# Nanobody replacements against the competence protein ComFB

Target, ComFB from Alteromonadales (possibly a single domain of it): MTWDDDIHNVYEKLVVEYVEGLEMEKTHDHDFIADMCCVVLNKLPSRYIRHDVDMQFYLTDSEREEMQERVAHAVNAALVKLQNKNSREE

Starting nanobody (VHH, 117 residues): QVQLVESGGGLVQAGGSLRLSCAASGIIIFIVGMAWYRQDPGKQRALVARIDRGDSTDYDDSVKGRFTISRDNAKNTVHLQMNSLKPEDTAVYYCNARYKFVNEEYWGQGTQVTVSS

Co-folded model of the target and the binder:
Amino acid sequence: MTWDDDIHNVYEKLVVEYVEGLEMEKTHDHDFIADMCCVVLNKLPSRYIRHDVDMQFYLTDSEREEMQERVAHAVNAALVKLQNKNSREE
Amino acid sequence: QVQLVESGGGLVQAGGSLRLSCAASGIIIFIVGMAWYRQDPGKQRALVARIDRGDSTDYDDSVKGRFTISRDNAKNTVHLQMNSLKPEDTAVYYCNARYKFVNEEYWGQGTQVTVSS
């Protein structure tokens, strides 16, 4: 019995949803996307919820909209930062 | 990186129509406010039309009934349908994306619209 498996950061789901909405897997490999998601989640505030609680029940529509914007902004910032680090010089 | 690319500008006679498009990449347009602005030489950019996340629209009084803003979420594109064009509509038109909760926005490079008499 592992109750610790029931605890999730809400932002994890929101980040995945945004990355899928951008269709990033068509232009970036899995390792790049995973690295970016770690950067993004480390810059977002923590918002924990139990796995079996419906996020719509826990969040107002306004809270969800604001959290979605925070995710979008953080992903863009992370992409700029990671692309600058990966400059190619030959 | 967020990019907004405008197209559809050009030269048209007064009374004519144009359809501007703004293709977005690096951002999903249905989560932000989208707008069109225009700028005359030597003046500040002025709001023409805005469409919010919930599809609520707002227009400058000078274009109401002539211009229609819309978005195509599947193509990640925003449009401005411009009908009954007047010479005073001549300007550079800019696409704008603005977050509601994070104070940040993005601009396209603009597209020229010229309306001749």

The site is a helical surface of the target, with a largely hydrophobic patch (Y18, G21, L22) beside a polar, glutamate-rich stretch running from E65 to N76. At the start, the binder's CDR1 covers the patch through I28 and I31, and R53 in CDR2 reaches target E65 and Q68. CDR3 lies along the polar stretch, with the backbone of binder residues 100 to 102 hydrogen-bonded to target E69. Numbering is sequential along each chain and follows no antibody scheme.

All structures and binding changes here are computational predictions, unconfirmed by measurement. Each candidate is built from the current lead, the best design so far, and compared with it.

## V102->F

Predicted binding is improved by V102->F in CDR3. The valine touches target H73 and makes a backbone hydrogen bond to E69. Phenylalanine gives up that bond but lies across target E69, R70 and H73, and binder K100 gains a salt bridge to target E65. The broad ring probably covers more of the helix than valine can. This candidate becomes the current lead.

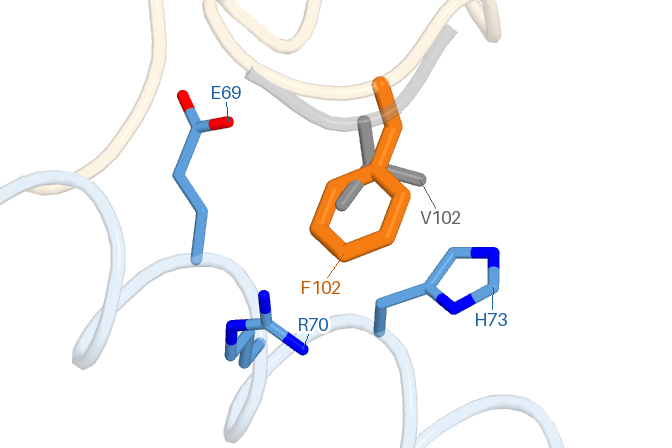
V102->F beside target E69, R70 and H73, with the old side chain gray, the new one orange and target residues blue. Here and below, any dashes link polar atoms that lie close in one sampled model; only those that persist from model to model count as bonds in the text.

## I31->S

I31->S in CDR1 leaves predicted binding about unchanged. Isoleucine rests against target Y18, Q68 and E69, whereas serine contacts only Y18 and hydrogen-bonds to it. The pose shifts, and binder F30 takes over from I28 on target Y18 and G21, so gains and losses may cancel. The current lead stays.

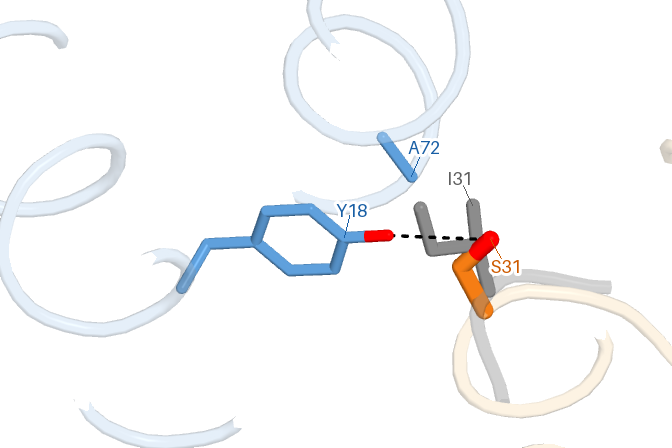
I31->S near target Y18 and A72, with the old binder laid onto the new pose.

## I31->S + D52->T

The pair I31->S + D52->T is predicted to be harmless, with no clear gain. Serine again hydrogen-bonds to target Y18 in a shifted pose. At CDR2 position 52, neither aspartate nor threonine touches the target steadily, which fits the similar result for serine alone. Neither replacement is kept.

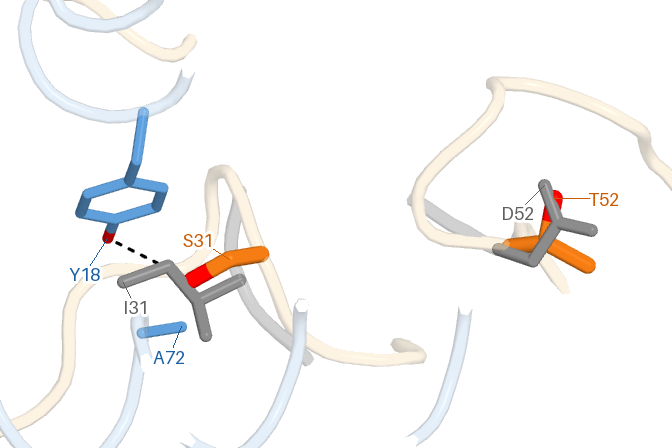
I31->S + D52->T with target Y18 and A72, the old binder laid onto the new pose.

## I28->P

I28->P in CDR1 is computed to be unfavorable. Isoleucine covers target Y18, G21 and L22 and makes a backbone hydrogen bond to Y18. Proline keeps contact with Y18 and L22 but loses G21 and the bond. Its shorter reach and lack of a backbone NH may both matter, and the candidate is dropped.

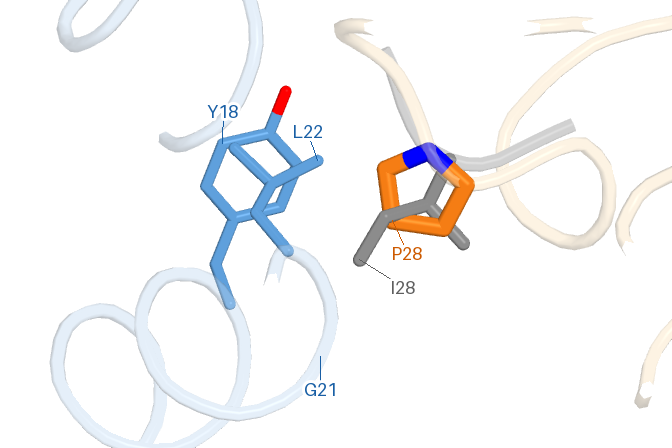
I28->P against target Y18, G21 and L22.

## Y99->H

Y99->H in CDR3 is predicted to destabilize the complex severely. Tyrosine sits against target E69 and H73, while the histidine variant cannot be placed with confidence. A smaller, more polar ring apparently does not do the same job, so tyrosine stays.

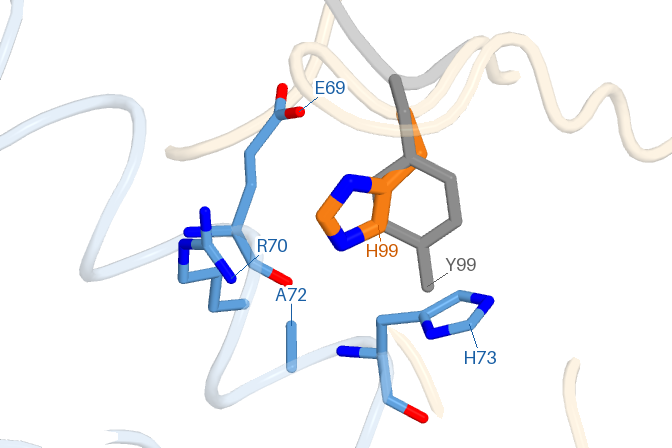
Y99->H near target E69, R70, A72 and H73, with the variant laid onto the earlier pose.

## Y106->V

With Y106->V in CDR3, predicted binding is essentially unchanged. The tyrosine hydrogen-bonds to target N76, and valine makes no lasting contact. Binder K100 also loses its salt bridge, while Y99 gains contact with target A72. The two polar links seem dispensable here, but the current lead stands.

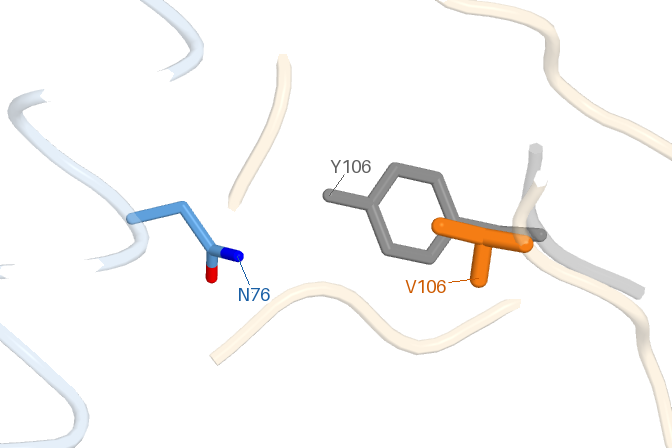
Y106->V beside target N76.

## Y99->S + K100->R

The CDR3 candidate Y99->S + K100->R is inferior by the score and is set aside. In the current lead, Y99 contacts target E69 and H73, and K100 pairs with E65 and bonds to E69 through its backbone. The variant has no reliable pose. Arginine preserves the charge, so the missing ring is the likelier cause, although the pair does not separate the two.

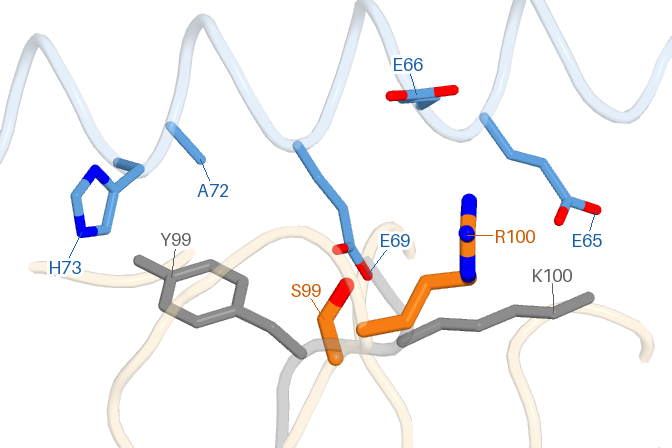
Y99->S + K100->R near target E65, E66, E69, A72 and H73, with the variant laid onto the earlier pose.

## E104->L

Predicted binding is reduced by E104->L in CDR3. Glutamate lies against target H73 and hydrogen-bonds to it. Leucine only grazes that residue, and the bond from binder Y106 to target N76 also disappears. The histidine seems to favor a polar partner here, and glutamate is retained.

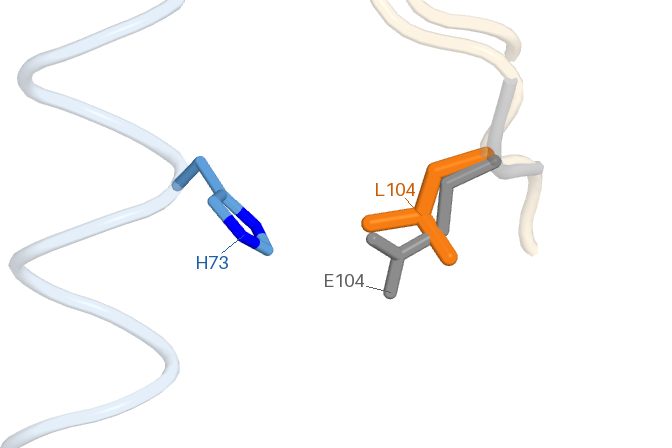
E104->L beside target H73.

## V32->A

V32->A in CDR1 is predicted to be very harmful and is discarded. Valine only brushes target E69, yet the alanine variant has no dependable pose. So faint a contact does not explain the loss. The valine may instead support the shape of the binder's own loops.

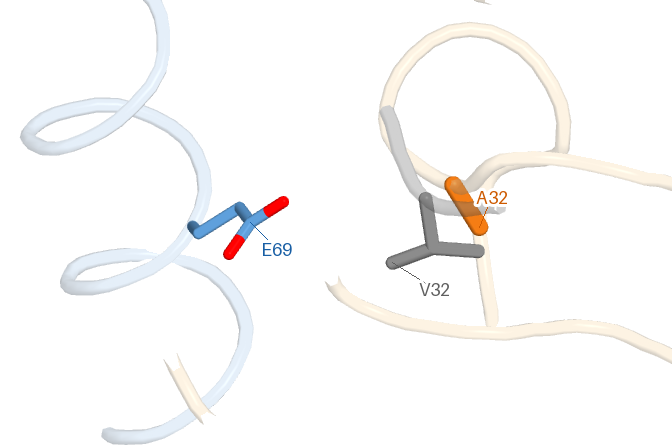
V32->A near target E69.

## Y99->V

The candidate Y99->V is far inferior by the score. Tyrosine's contacts with target E69 and H73 give way to an uncertain placement of the binder. Valine is hydrophobic but short and branched, and probably cannot span the same surface. It is not adopted.

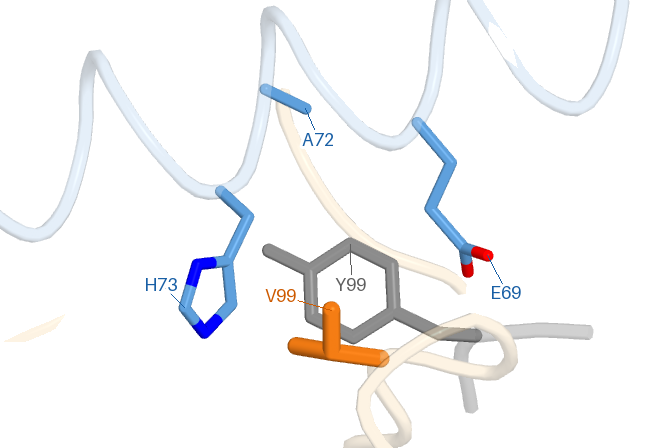
Y99->V near target E69, A72 and H73.

## Y99->P

Y99->P is computed to be unfavorable, and no trustworthy pose emerges. Proline removes the ring that meets target E69 and H73. It may also constrain the backbone just ahead of the CDR3 residues that bond to E69. The current lead is unchanged.

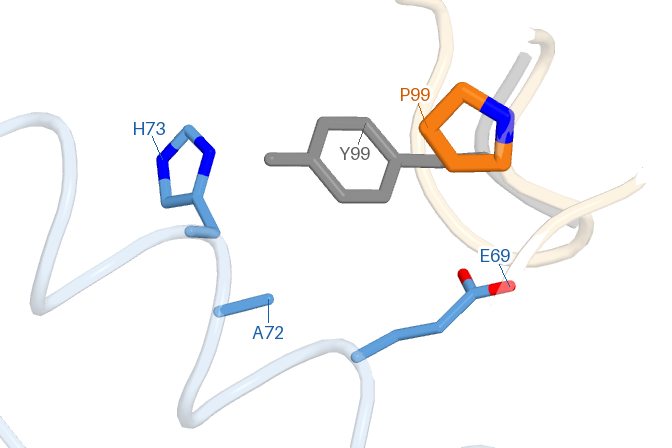
Y99->P near target E69, A72 and H73.

## F30->R + R53->G

Together, F30->R + R53->G are predicted to stabilize the complex. In CDR1, F30 has no steady target contact, but arginine lies over target Y18, G21 and L22 and makes a backbone hydrogen bond to Y18. Its long aliphatic stem plausibly suits this patch. In CDR2, glycine gives up the contacts of R53 with target E65 and Q68.

The pose shifts: binder I28 leaves target Y18 and G21, the backbones of binder G26 and I28 bond to target N76, and binder D52 comes near the like charge of target E65. Neither replacement can be credited alone, and both enter the current lead.

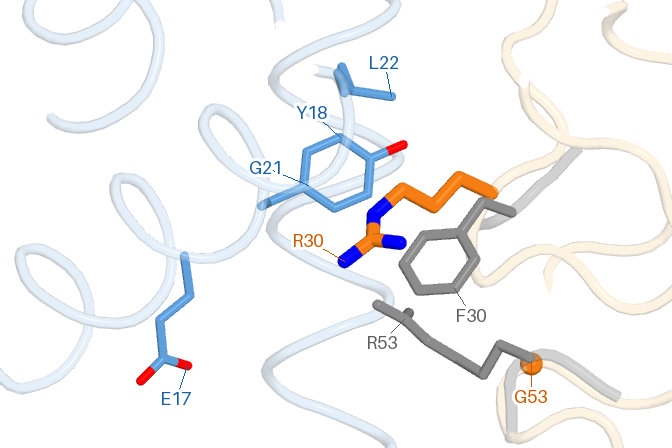
F30->R + R53->G with target E17, Y18, G21 and L22, the old binder laid onto the new pose.

## Y99->L

Y99->L reduces predicted binding. Leucine touches target H73 and N76, where tyrosine touches E69 and H73. The binder shifts, its G26 losing the bond to target N76 and its R30 losing target G21. A new salt bridge from binder K100 to target E69 apparently does not compensate, and tyrosine remains.

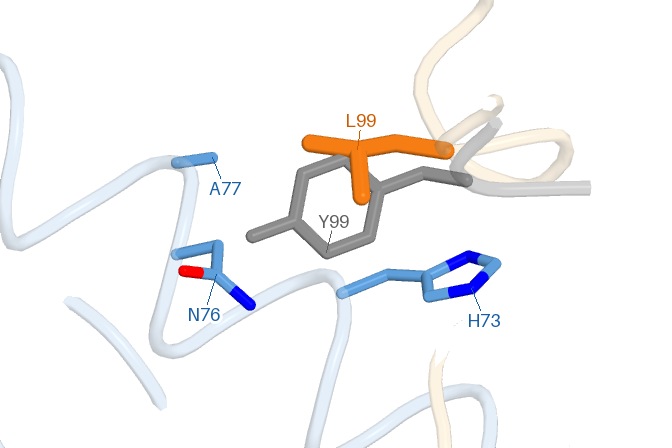
Y99->L near target H73, N76 and A77, with the old binder laid onto the new pose.

## Y99->S + F101->S

The CDR3 pair Y99->S + F101->S is computed to be strongly unfavorable. The two rings together cover target E65, E66, E69 and H73, and with two serines the pose is unresolved. Since every earlier loss of Y99 fares poorly, this says little about position 101 itself. The pair is dropped.

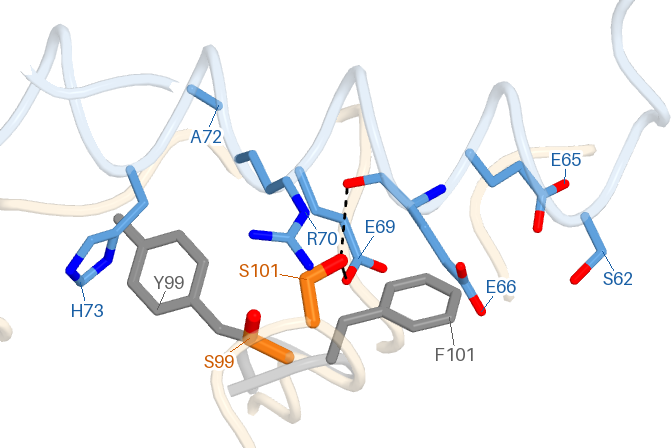
Y99->S + F101->S near target S62, E65, E66, E69, R70, A72 and H73.

## Y99->S + F102->R

Predicted binding falls sharply with Y99->S + F102->R. The rings that meet target E69, R70 and H73 are gone, and no credible pose remains. Arginine could be repelled by target R70, but the loss of binder Y99 may be enough to explain the result. Neither is carried forward.

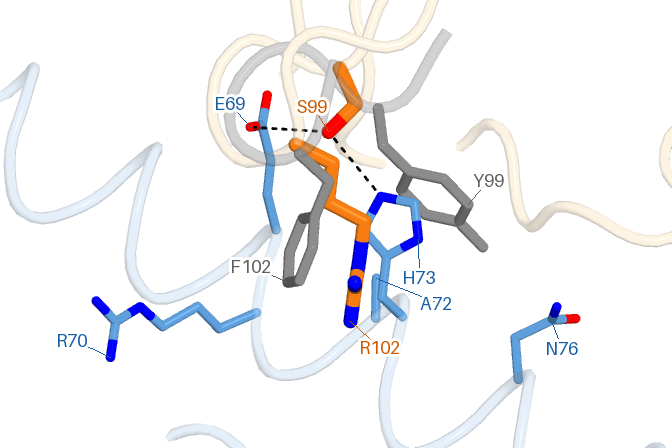
Y99->S + F102->R near target E69, R70, A72, H73 and N76.

## G26->L

G26->L in CDR1 is predicted to be highly harmful. The glycine backbone hydrogen-bonds to target N76, while the leucine variant lacks a well-defined pose. Leucine has the same backbone groups, so its bulk or its narrower range of backbone angles is the probable problem. Glycine is kept.

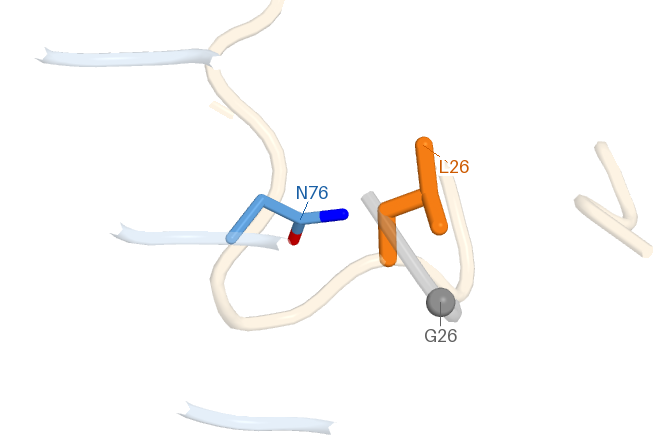
G26->L near target N76, with the variant laid onto the earlier pose.

## I28->A + Y99->L

I28->A + Y99->L is predicted to destabilize the complex greatly and is not retained. Isoleucine touches target L22 and bonds to N76 through its backbone, but alanine merely skims Y18 and L22. At position 99, leucine keeps target H73 and loses E69, and the pose shifts. The drop exceeds that for Y99->L alone, suggesting that the bulk of I28 matters too.

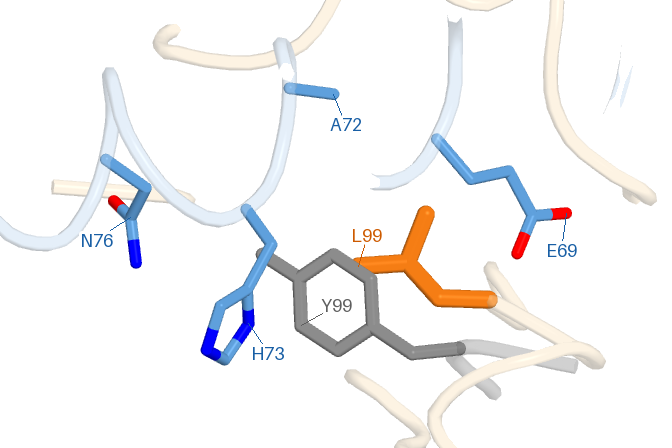
Y99->L near target E69, A72, H73 and N76.

## I31->S + F101->T

The candidate I31->S + F101->T is superior by the score and becomes the current lead. Serine keeps target Q68 and releases Y18. Phenylalanine at 101 contacts target E65, E66 and E69, whereas threonine contacts E66 and R70 and adds a hydrogen bond to E69 alongside the backbone one. Binder Y99 gains target A72 and a bond to N76, binder D52 meets target E65, and binder G26 loses its bond to N76.

A small hydroxyl side chain plausibly suits this charged surface. However, I31->S alone is neutral only in an earlier lead, so threonine cannot take sole credit.

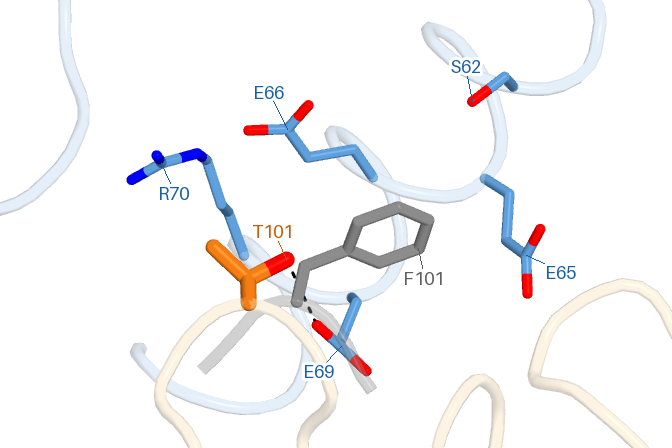
F101->T among target S62, E65, E66, E69 and R70.

## R30->Y + K100->D

R30->Y + K100->D is computed to be very unfavorable and is not kept. Tyrosine reproduces arginine's contacts with target Y18, G21 and L22, and aspartate preserves the backbone bond to target E69. Binder S31 and D52 lose target Q68 and E65, respectively, but the contacts hardly account for so large a drop. Swapping a positive charge for a negative one near the target's glutamates is a plausible cause, untested on its own.

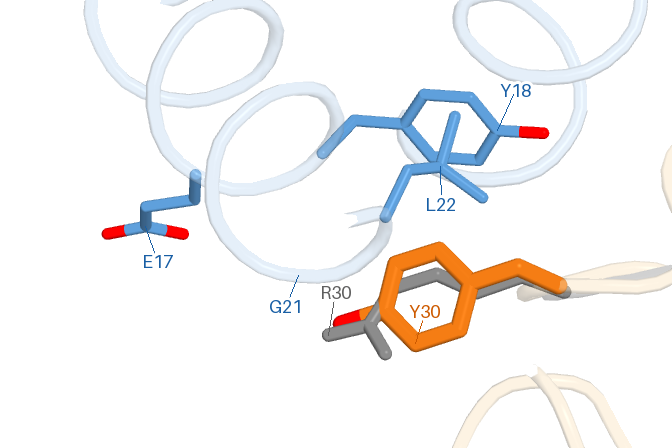
R30->Y beside target E17, Y18, G21 and L22.

## The resulting design

The best design carries F30->R + I31->S + R53->G + F101->T + V102->F. Its predicted binding is far better than that of the starting nanobody, and the modelled interface is moderately confident.

Its sequence: QVQLVESGGGLVQAGGSLRLSCAASGIIIRSVGMAWYRQDPGKQRALVARIDGGDSTDYDDSVKGRFTISRDNAKNTVHLQMNSLKPEDTAVYYCNARYKTFNEEYWGQGTQVTVSS

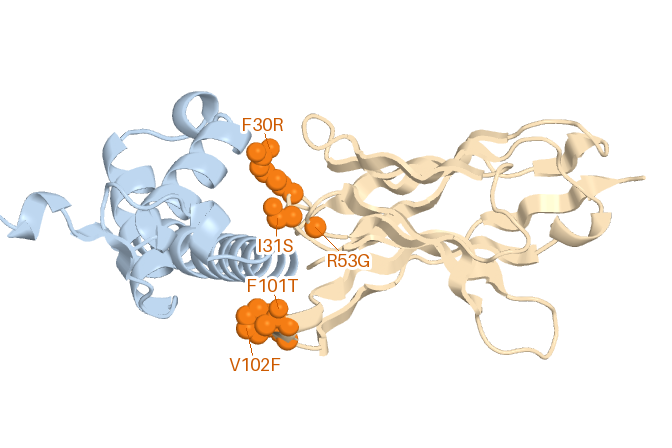
The whole final complex, with the target pale blue, the binder pale orange and side chains that differ from the start as orange spheres.

## What the target favors

Along the polar helix, the predictions favor a CDR3 with tyrosine at 99, covering target E69, A72 and H73 and bonding to N76. They also favor an aromatic ring at 102 over target R70 and H73, and a hydrogen-bonding glutamate at 104 beside H73. Target E69 is held by the backbone of binder K100 and T101, with the small, polar threonine favored in combination with S31.

On the target's Y18, G21 and L22 patch, the predictions favor long side chains: isoleucine at binder position 28 and arginine at 30, the latter introduced together with G53. Binder positions 31, 52 and 106 appear more tolerant.

The predictions argue against replacing binder Y99, putting proline or alanine at 28, enlarging G26, trimming V32 or putting leucine at 104. More tentatively, they discourage a negative charge at binder position 100, close to the target's glutamates.